Student: The target is an arsenate reductase from Gammaproteobacteria: MHDSVQKKPRDRWTLLVLCTGNSARSIMAEAIFNSVGSRHFNAYSAGSRPTGQVNPHALNQITSRGIPLLNYRSKNWLEFSRAGAPELDLLLTVCDGAAAEPCPAFYGDYEHIHWGLPDPAAAADGQKRAAFSDCFDILKSRVQTLAALPLAGYSRAEVARAMRAFAGQTETMQ

The starting design is a 63-residue minibinder: NKYKGFSSSERARVLRILDKRIAILMRALSELIKAGRSPETEKLGNEVIDMILAIEELEKEFE

Folding the sequences together gives this model.
Amino acid sequence: MHDSVQKKPRDRWTLLVLCTGNSARSIMAEAIFNSVGSRHFNAYSAGSRPTGQVNPHALNQITSRGIPLLNYRSKNWLEFSRAGAPELDLLLTVCDGAAAEPCPAFYGDYEHIHWGLPDPAAAADGQKRAAFSDCFDILKSRVQTLAALPLAGYSRAEVARAMRAFAGQTETMQ
Amino acid sequence: NKYKGFSSSERARVLRILDKRIAILMRALSELIKAGRSPETEKLGNEVIDMILAIEELEKEFE
Repeated sequence: MHDSVQKKPRDRWTLLVLCTGNSARSIMAEAIFNSVGSRHFNAYSAGSRPTGQVNPHALNQITSRGIPLLNYRSKNWLEFSRAGAPELDLLLTVCDGAAAEPCPAFYGDYEHIHWGLPDPAAAADGQKRAAFSDCFDILKSRVQTLAALPLAGYSRAEVARAMRAFAGQTETMQ
Repeated sequence: NKYKGFSSSERARVLRILDKRIAILMRALSELIKAGRSPETEKLGNEVIDMILAIEELEKEFE
């Protein structure tokens, strides 16, 4: 049955997750997309003003959920504008700060999705573990739901629309 | 095109309403996954797929 008539091969969608610091939300999202969502996504993360260190609470969430610690790194989004950077299919901003900043040109013909999430690192010290757990659960739930769809059969625009459906949960009028 | 009587704002409103529908269905799908209800998850997932495809086609007709 090895039919040649089909869309792009079963390659994963290349996704870059952005947040200002690339230390908390975007790191957890990268880990979740590359584990729960690994059938469909190959995810990276970066920041406009990286802190240089991955937040220990984010690492704790990743390990406590049984996800292997890979070489997660807080890194500048300009790494994805340099020669040899991967071509993107999707660009996901997870904080309002990164969505508001002028972003450099990245490679690829990509769709932009915004999932504005509260900053778990802004929680009071006694509340940070819970805030990181809540953020992780939101991201995991969204990725699990996406993974239940046959994303390989979708176009890039259709994948983006499915992802944007989670942003539509905000009732704020602008 | 058969939607030429719609203003730009009317077209945007229709798409916004339909996208809110998808958000409701995706939330319901998330709850079915958490509950481990595999047959209902598959059926609802197919309905989500069908709706996304229909909206993409409608959006092209609005252009």

Where do they meet?

Tutor: Two binder helices lie against the target's C-terminal region, mainly from S141 to F166. On the first helix, M26 rests on target T145, L149 and F166. On the second, I52 meets target E158, R161 and A162. Binder D19, E56 and E59 form salt bridges with target R161. Every structure and binding effect here is a computational prediction, not a measurement. As we go, residues numbered up to 63 are the binder's, and higher numbers are the target's.

Student: Take L15I/A28E/G45Q. L15 and A28 have no steady target contact, and G45, on the second helix, grazes L149. Is this a gain in affinity?

Tutor: No, predicted affinity is about unchanged, so the start remains the working design. Q45 lies against A148 and hydrogen-bonds to its backbone, I15 brushes R161, and E28 stays clear. Other contacts come and go, perhaps offsetting the new bond.

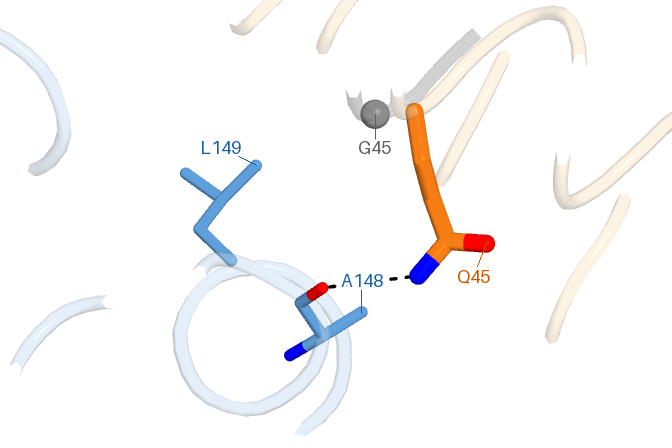
G45Q beside target A148 and L149, with the old side chain gray, the new one orange and target residues blue. Each close-up shows one of several predicted models, with close polar atoms joined by dashes; the text goes by what most predictions agree on, which may be fewer bonds.

Student: In G45E/E56L, the glycine changes along with E56, which touches A157 and E158 and pairs with R161. Is this a better binder than the working design?

Tutor: No, it is predicted to be far poorer, with no reliable pose. It may suffer from placing a charge beside nonpolar L149, or from putting leucine among charged residues.

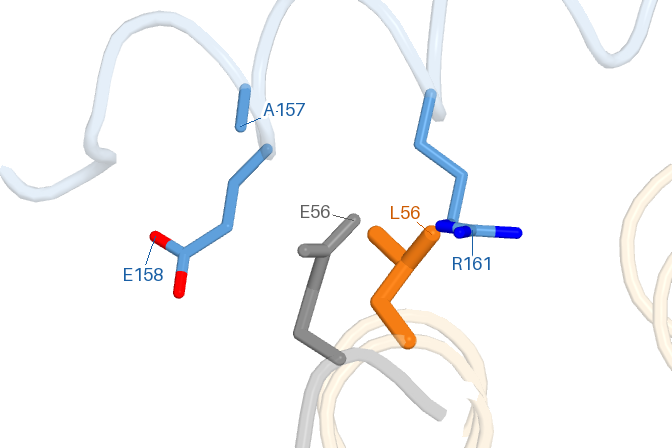
E56L overlaid on the earlier pose, with target A157, E158 and R161.

Student: I22E/G45N/I49Q also changes the glycine, plus I22 against R161 and I49 against P150 and Y154. Is the effect positive, negative or null?

Tutor: Negative, in the prediction, and the binder docks differently. E22 has no steady contact, N45 hydrogen-bonds to Y107 and the S81 backbone, and Q49 to the L78 and S81 backbones. Losing both isoleucines plausibly weakens the original fit.

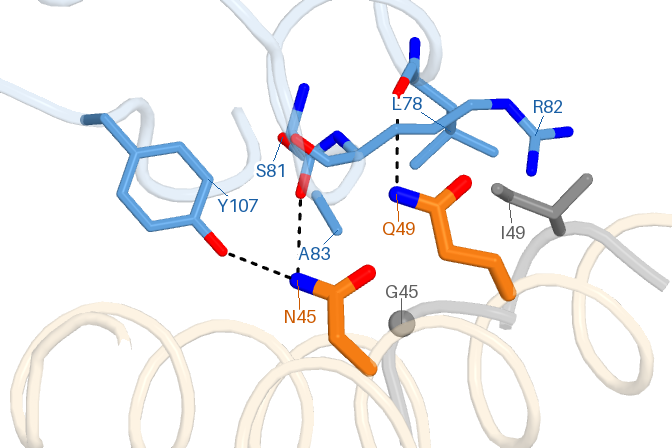
I49Q and G45N, with the old binder overlaid on the new pose near target L78, S81, R82 and Y107.

Student: In S30P/L53V, S30 starts out hydrogen-bonded to S141, and L53 against E158. Beneficial, detrimental or neutral?

Tutor: Strongly detrimental, as modelled, with no convincing placement. Proline lacks the backbone NH a helix needs, so it may distort the first helix, though valine also suits helices less than leucine does.

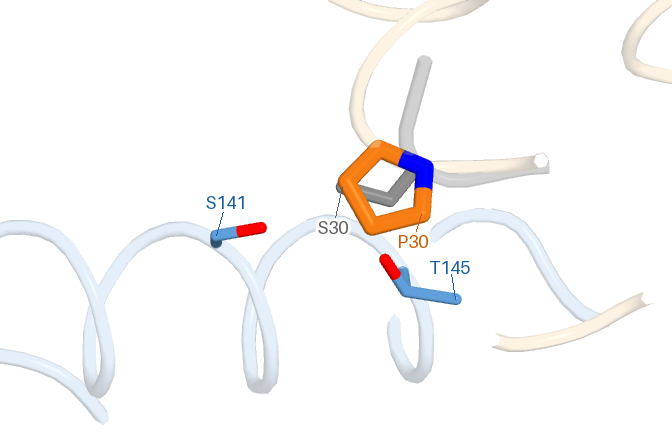
S30P with target S141 and T145.

Student: D19I/S30I replaces that serine and the aspartate paired with R161. How would you summarise the consequence?

Tutor: Greatly reduced predicted binding, and an uncertain pose. Isoleucine can make neither the salt bridge nor the hydrogen bond, and it may be too bulky at 30.

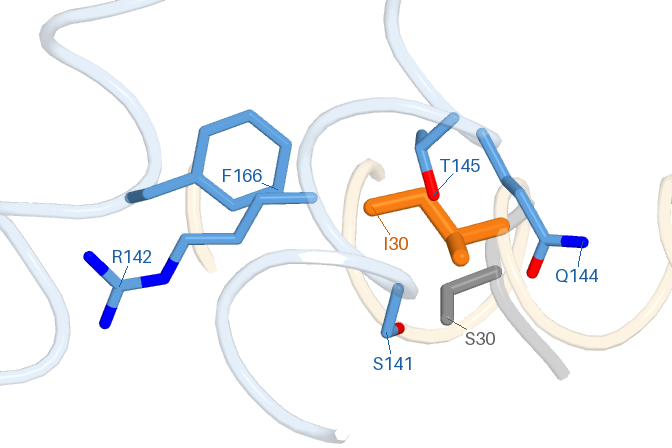
S30I overlaid on the earlier pose, near target S141, Q144 and T145.

Student: I49M/E56W changes the residue against P150 and Y154 and a partner of R161. Any binding benefit?

Tutor: None; it is predicted to be a serious liability, with no trustworthy pose. Tryptophan brings uncharged bulk to a charged patch, and flexible methionine may fit less snugly than isoleucine.

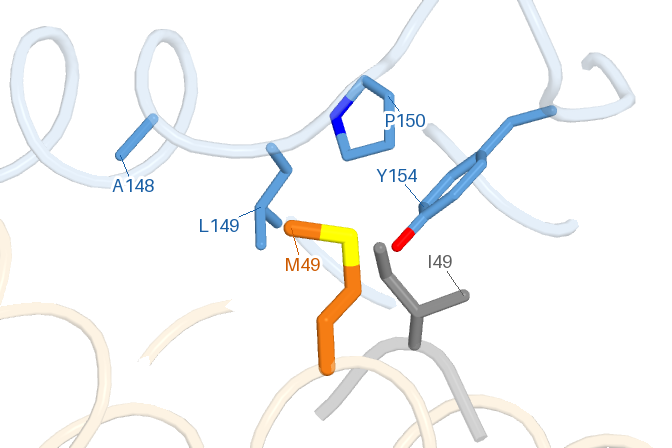
I49M overlaid on the earlier pose, with target L149, P150 and Y154.

Student: S30H/I55P alters the serine bonded to S141 and an isoleucine leaning on R161. Does it gain affinity?

Tutor: No, it reduces predicted affinity, and the pose is unresolved. Proline probably disturbs the second helix, and histidine may crowd position 30.

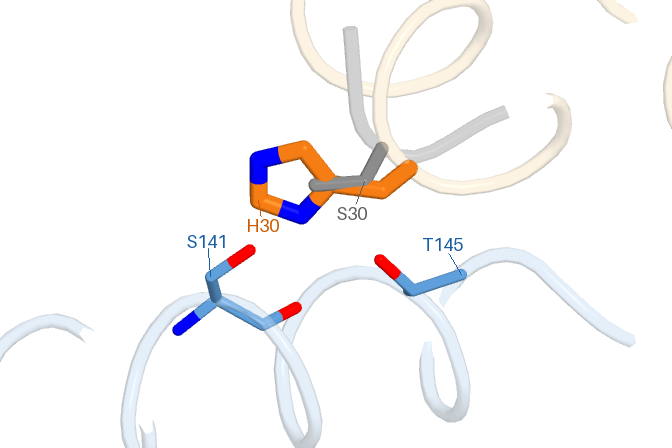
S30H overlaid on the earlier pose, with target S141 and T145.

Student: For A28Q/G45A/E61L, only G45 touches the target beforehand, grazing L149. Does this mutant beat the working design?

Tutor: Yes, it is the better predicted binder and becomes the working design. A45 now packs against L149, while Q28 and L61 make no steady contact. Alanine's methyl probably fills a small gap and steadies the helix, though the other edits could contribute.

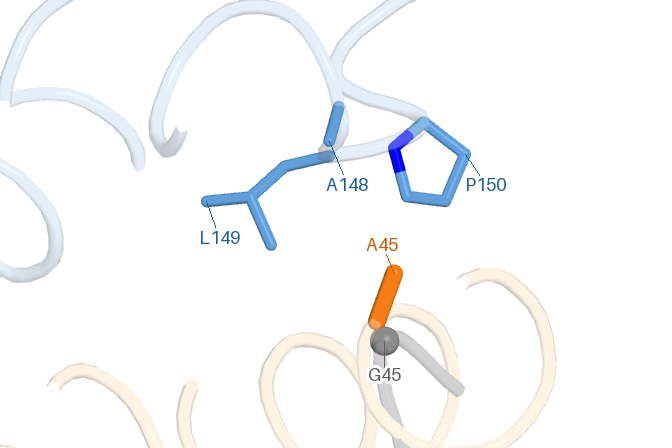
G45A with target A148, L149 and P150.

Student: Next is I22Y/I33N/I49W. I22 meets R161; I33 meets Q144, T145 and A148; I49 meets L149, P150 and Y154. Positive, negative or null?

Tutor: Strongly negative, as computed, with no dependable pose. The aromatic rings may be too large, while asparagine removes nonpolar surface at the end of the first helix.

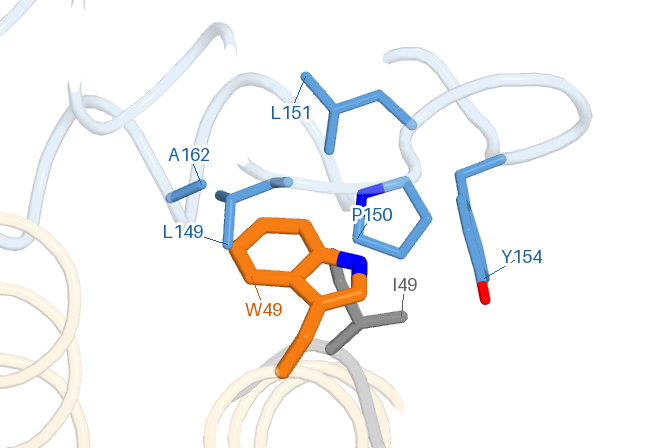
I49W overlaid on the earlier pose, near target L149, P150 and Y154.

Student: D19Y/S30A revisits the residues bonded to R161 and S141. Which label fits?

Tutor: Detrimental, by prediction. The binder shifts to another pose, where A30 meets P150 and Y19 has no steady partner. The lost polar bonds may have helped set its orientation.

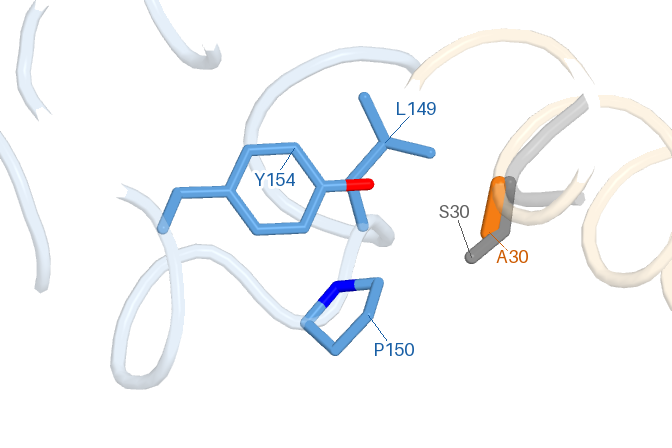
S30A, with the old binder overlaid on the new pose near target L149, P150 and Y154.

Student: A45E/V48E changes two residues that rest on L149. What is the consequence for binding?

Tutor: Sharply reduced binding is expected, and no clear pose emerges. Burying carboxylates against leucine would strip away their water without supplying a partner. That also fits the earlier mutant with glutamate at 45.

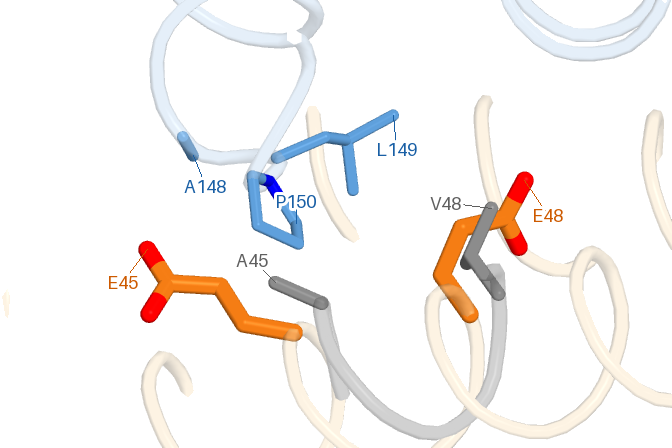
A45E and V48E with target A148, L149 and P150.

Student: In A23S/I49L/E56M, A23 skims A165 and Q169, I49 contacts L149, P150 and Y154, and E56 touches A157 and pairs with R161. Any benefit?

Tutor: None; the model shows a heavy loss and cannot place the binder reliably. This is another nonpolar residue at 56, which suggests that site prefers charge, but the milder-looking edits may matter too.

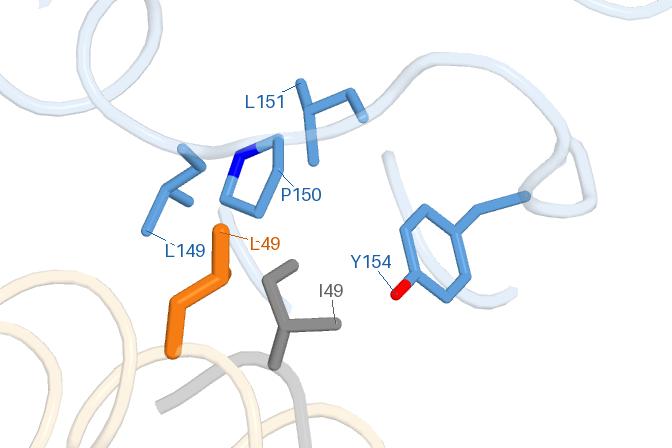
I49L overlaid on the earlier pose, near target L149, P150 and Y154.

Student: Consider V48F/I52N/L53Y. V48 sits on L149; I52 on E158, R161 and A162; L53 on Y154 and E158. Does affinity rise?

Tutor: No, predicted affinity falls steeply, leaving the pose in doubt. Asparagine removes central nonpolar packing, and the rings on either side may not fit.

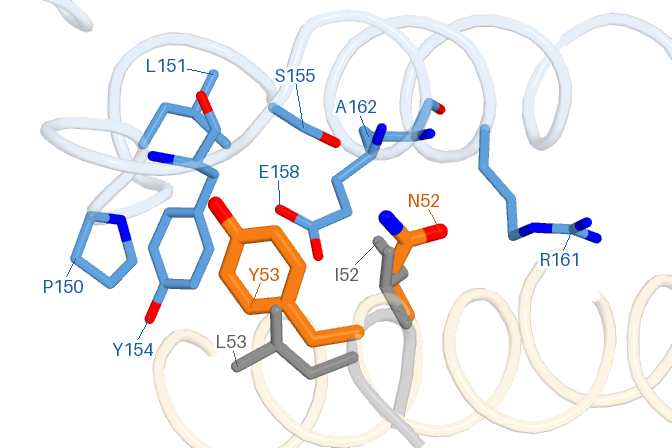
I52N and L53Y overlaid on the earlier pose, near target Y154, E158, R161 and A162.

Student: I33Q/I52N combines that edit at 52 with a change to the isoleucine on Q144, T145 and A148. Is it a better binder?

Tutor: No, it is far poorer in the model, again without a credible pose. The shared I52N is a suspect, although both helices lose a hydrophobic contact here.

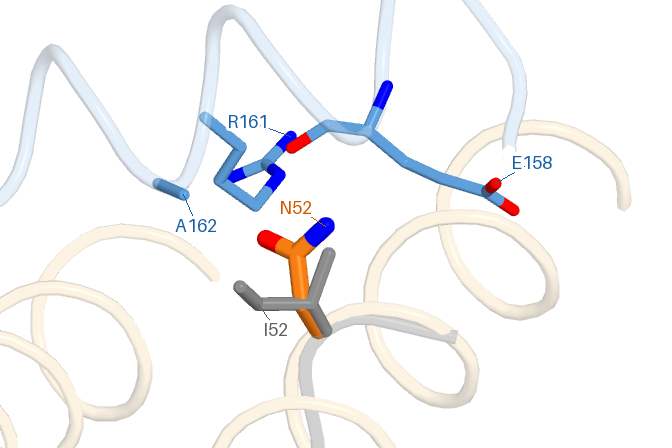
I52N overlaid on the earlier pose, with target E158, R161 and A162.

Student: S30A/E56R replaces the serine bonded to S141 and the glutamate paired with R161. Is the effect positive, negative or null?

Tutor: Positive, as predicted, so this becomes the working design. A30 lightly touches S141 and T145, R56 brushes E158, and I49 loses L149. These contacts explain little, though arginine may suit acidic E158. Neither old bond appears essential, which points to D19Y as the likelier problem in D19Y/S30A.

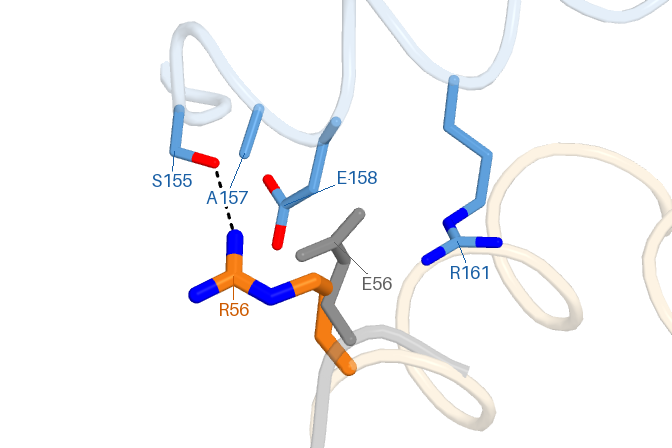
E56R with target S155, A157, E158 and R161.

Student: In L29F/L53F, the leucines lie against T145 and against Y154 and E158, respectively. Beneficial, detrimental or neutral?

Tutor: Severely detrimental, in the prediction, with no settled pose. Both positions stay hydrophobic, so size or shape is the likely difficulty.

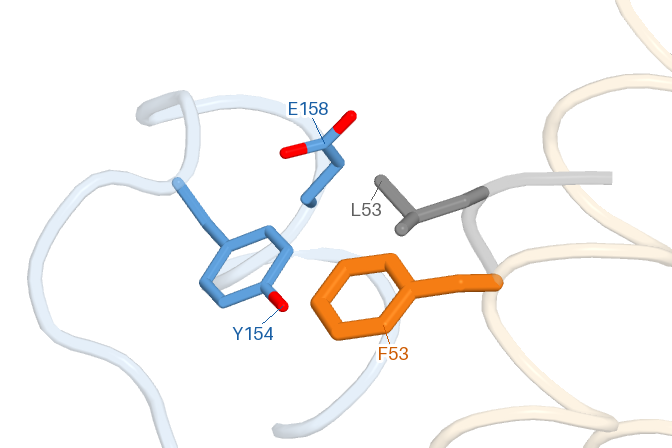
L53F overlaid on the earlier pose, with target Y154 and E158.

Student: Now I33V/I49T, where I33 contacts Q144 and T145, and I49 contacts P150 and Y154. Can you summarise the result?

Tutor: Enhanced predicted binding, and the mutant is carried forward as the working design. V33 keeps Q144, while T49 keeps both partners and hydrogen-bonds to Y154. Elsewhere, L29 gains L149, R37 gains A148 and I52 gains Y154, while L53 loses its contacts. Smaller branched side chains may let the helices settle, with threonine adding a well-placed hydroxyl, but the edits' shares are unknown.

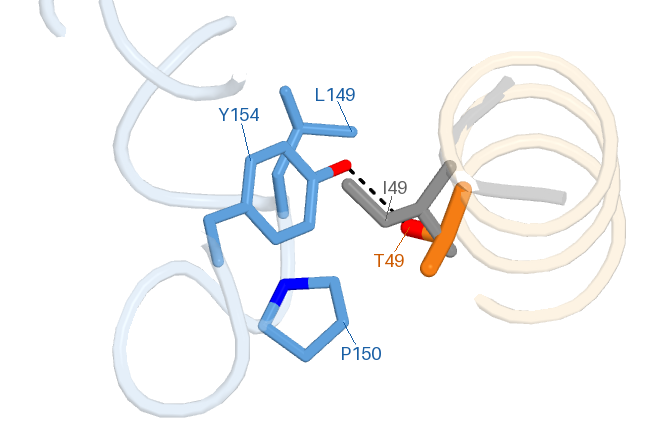
I49T with target L149, P150 and Y154.

Student: E47Q/K60E changes second-helix residues with no steady target contact. Any benefit?

Tutor: No predicted benefit or harm, so the working design stays. Neither new residue engages the target, which probably explains why these charges matter little.

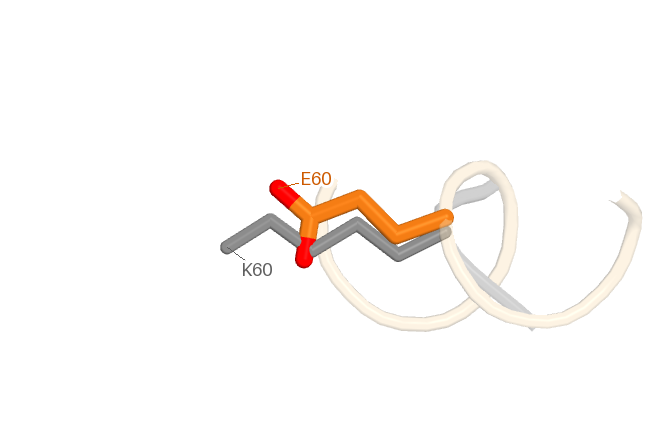
K60E, with no target residue close enough to draw.

Student: K4A/S8N alters the N-terminal loop and first helix, also at positions without steady target contact. Is it a gain in affinity?

Tutor: No, computed affinity is about unchanged, and the working design stands. Both positions remain off the interface. The contacts of I22 with R161 and R37 with A148 drop out, apparently at little cost.

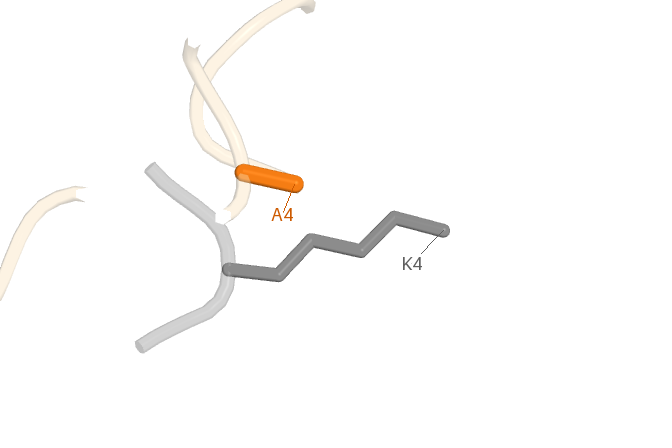
K4A, with no target residue near enough to show.

Student: Which design is best overall?

Tutor: The one carrying A28Q/S30A/I33V/G45A/I49T/E56R/E61L. It is predicted to bind far better than the start, with a confidently modelled interface.

Its sequence is: NKYKGFSSSERARVLRILDKRIAILMRQLAELVKAGRSPETEKLANEVTDMILAIRELEKLFE

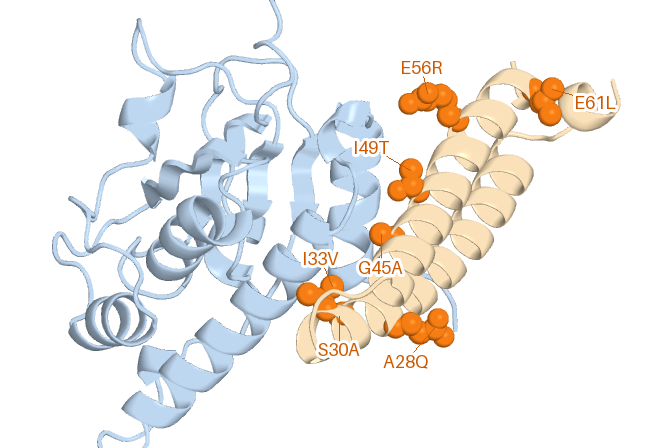
The final complex, with the target pale blue, the binder pale orange and side chains that differ from the start as orange spheres.

Student: What does this target want from a binder?

Tutor: The predictions favor a close-fitting nonpolar center. Binder M26, L29, A45 and V48 surround target L149, with M26 also reaching T145, A162, A165 and F166. I52 covers target Y154, E158 and A162. Small side chains suit the nearby positions: alanine at 23 and 30, valine at 33, and threonine at 49, where it can hydrogen-bond to Y154.

Around that center, they favor complementary charges. Binder D19 pairs with target R161, which I22 and I55 also pack against, and in the final model R56 forms a salt bridge with target E158.

They disfavor proline within the helices, glutamate beside L149, amides at 33 or 52, nonpolar replacements at 19 or 56, and aromatic rings at 29, 48, 49 or 53. Every mutant combines edits, so these preferences are inferred from patterns, and no single edit's effect is isolated.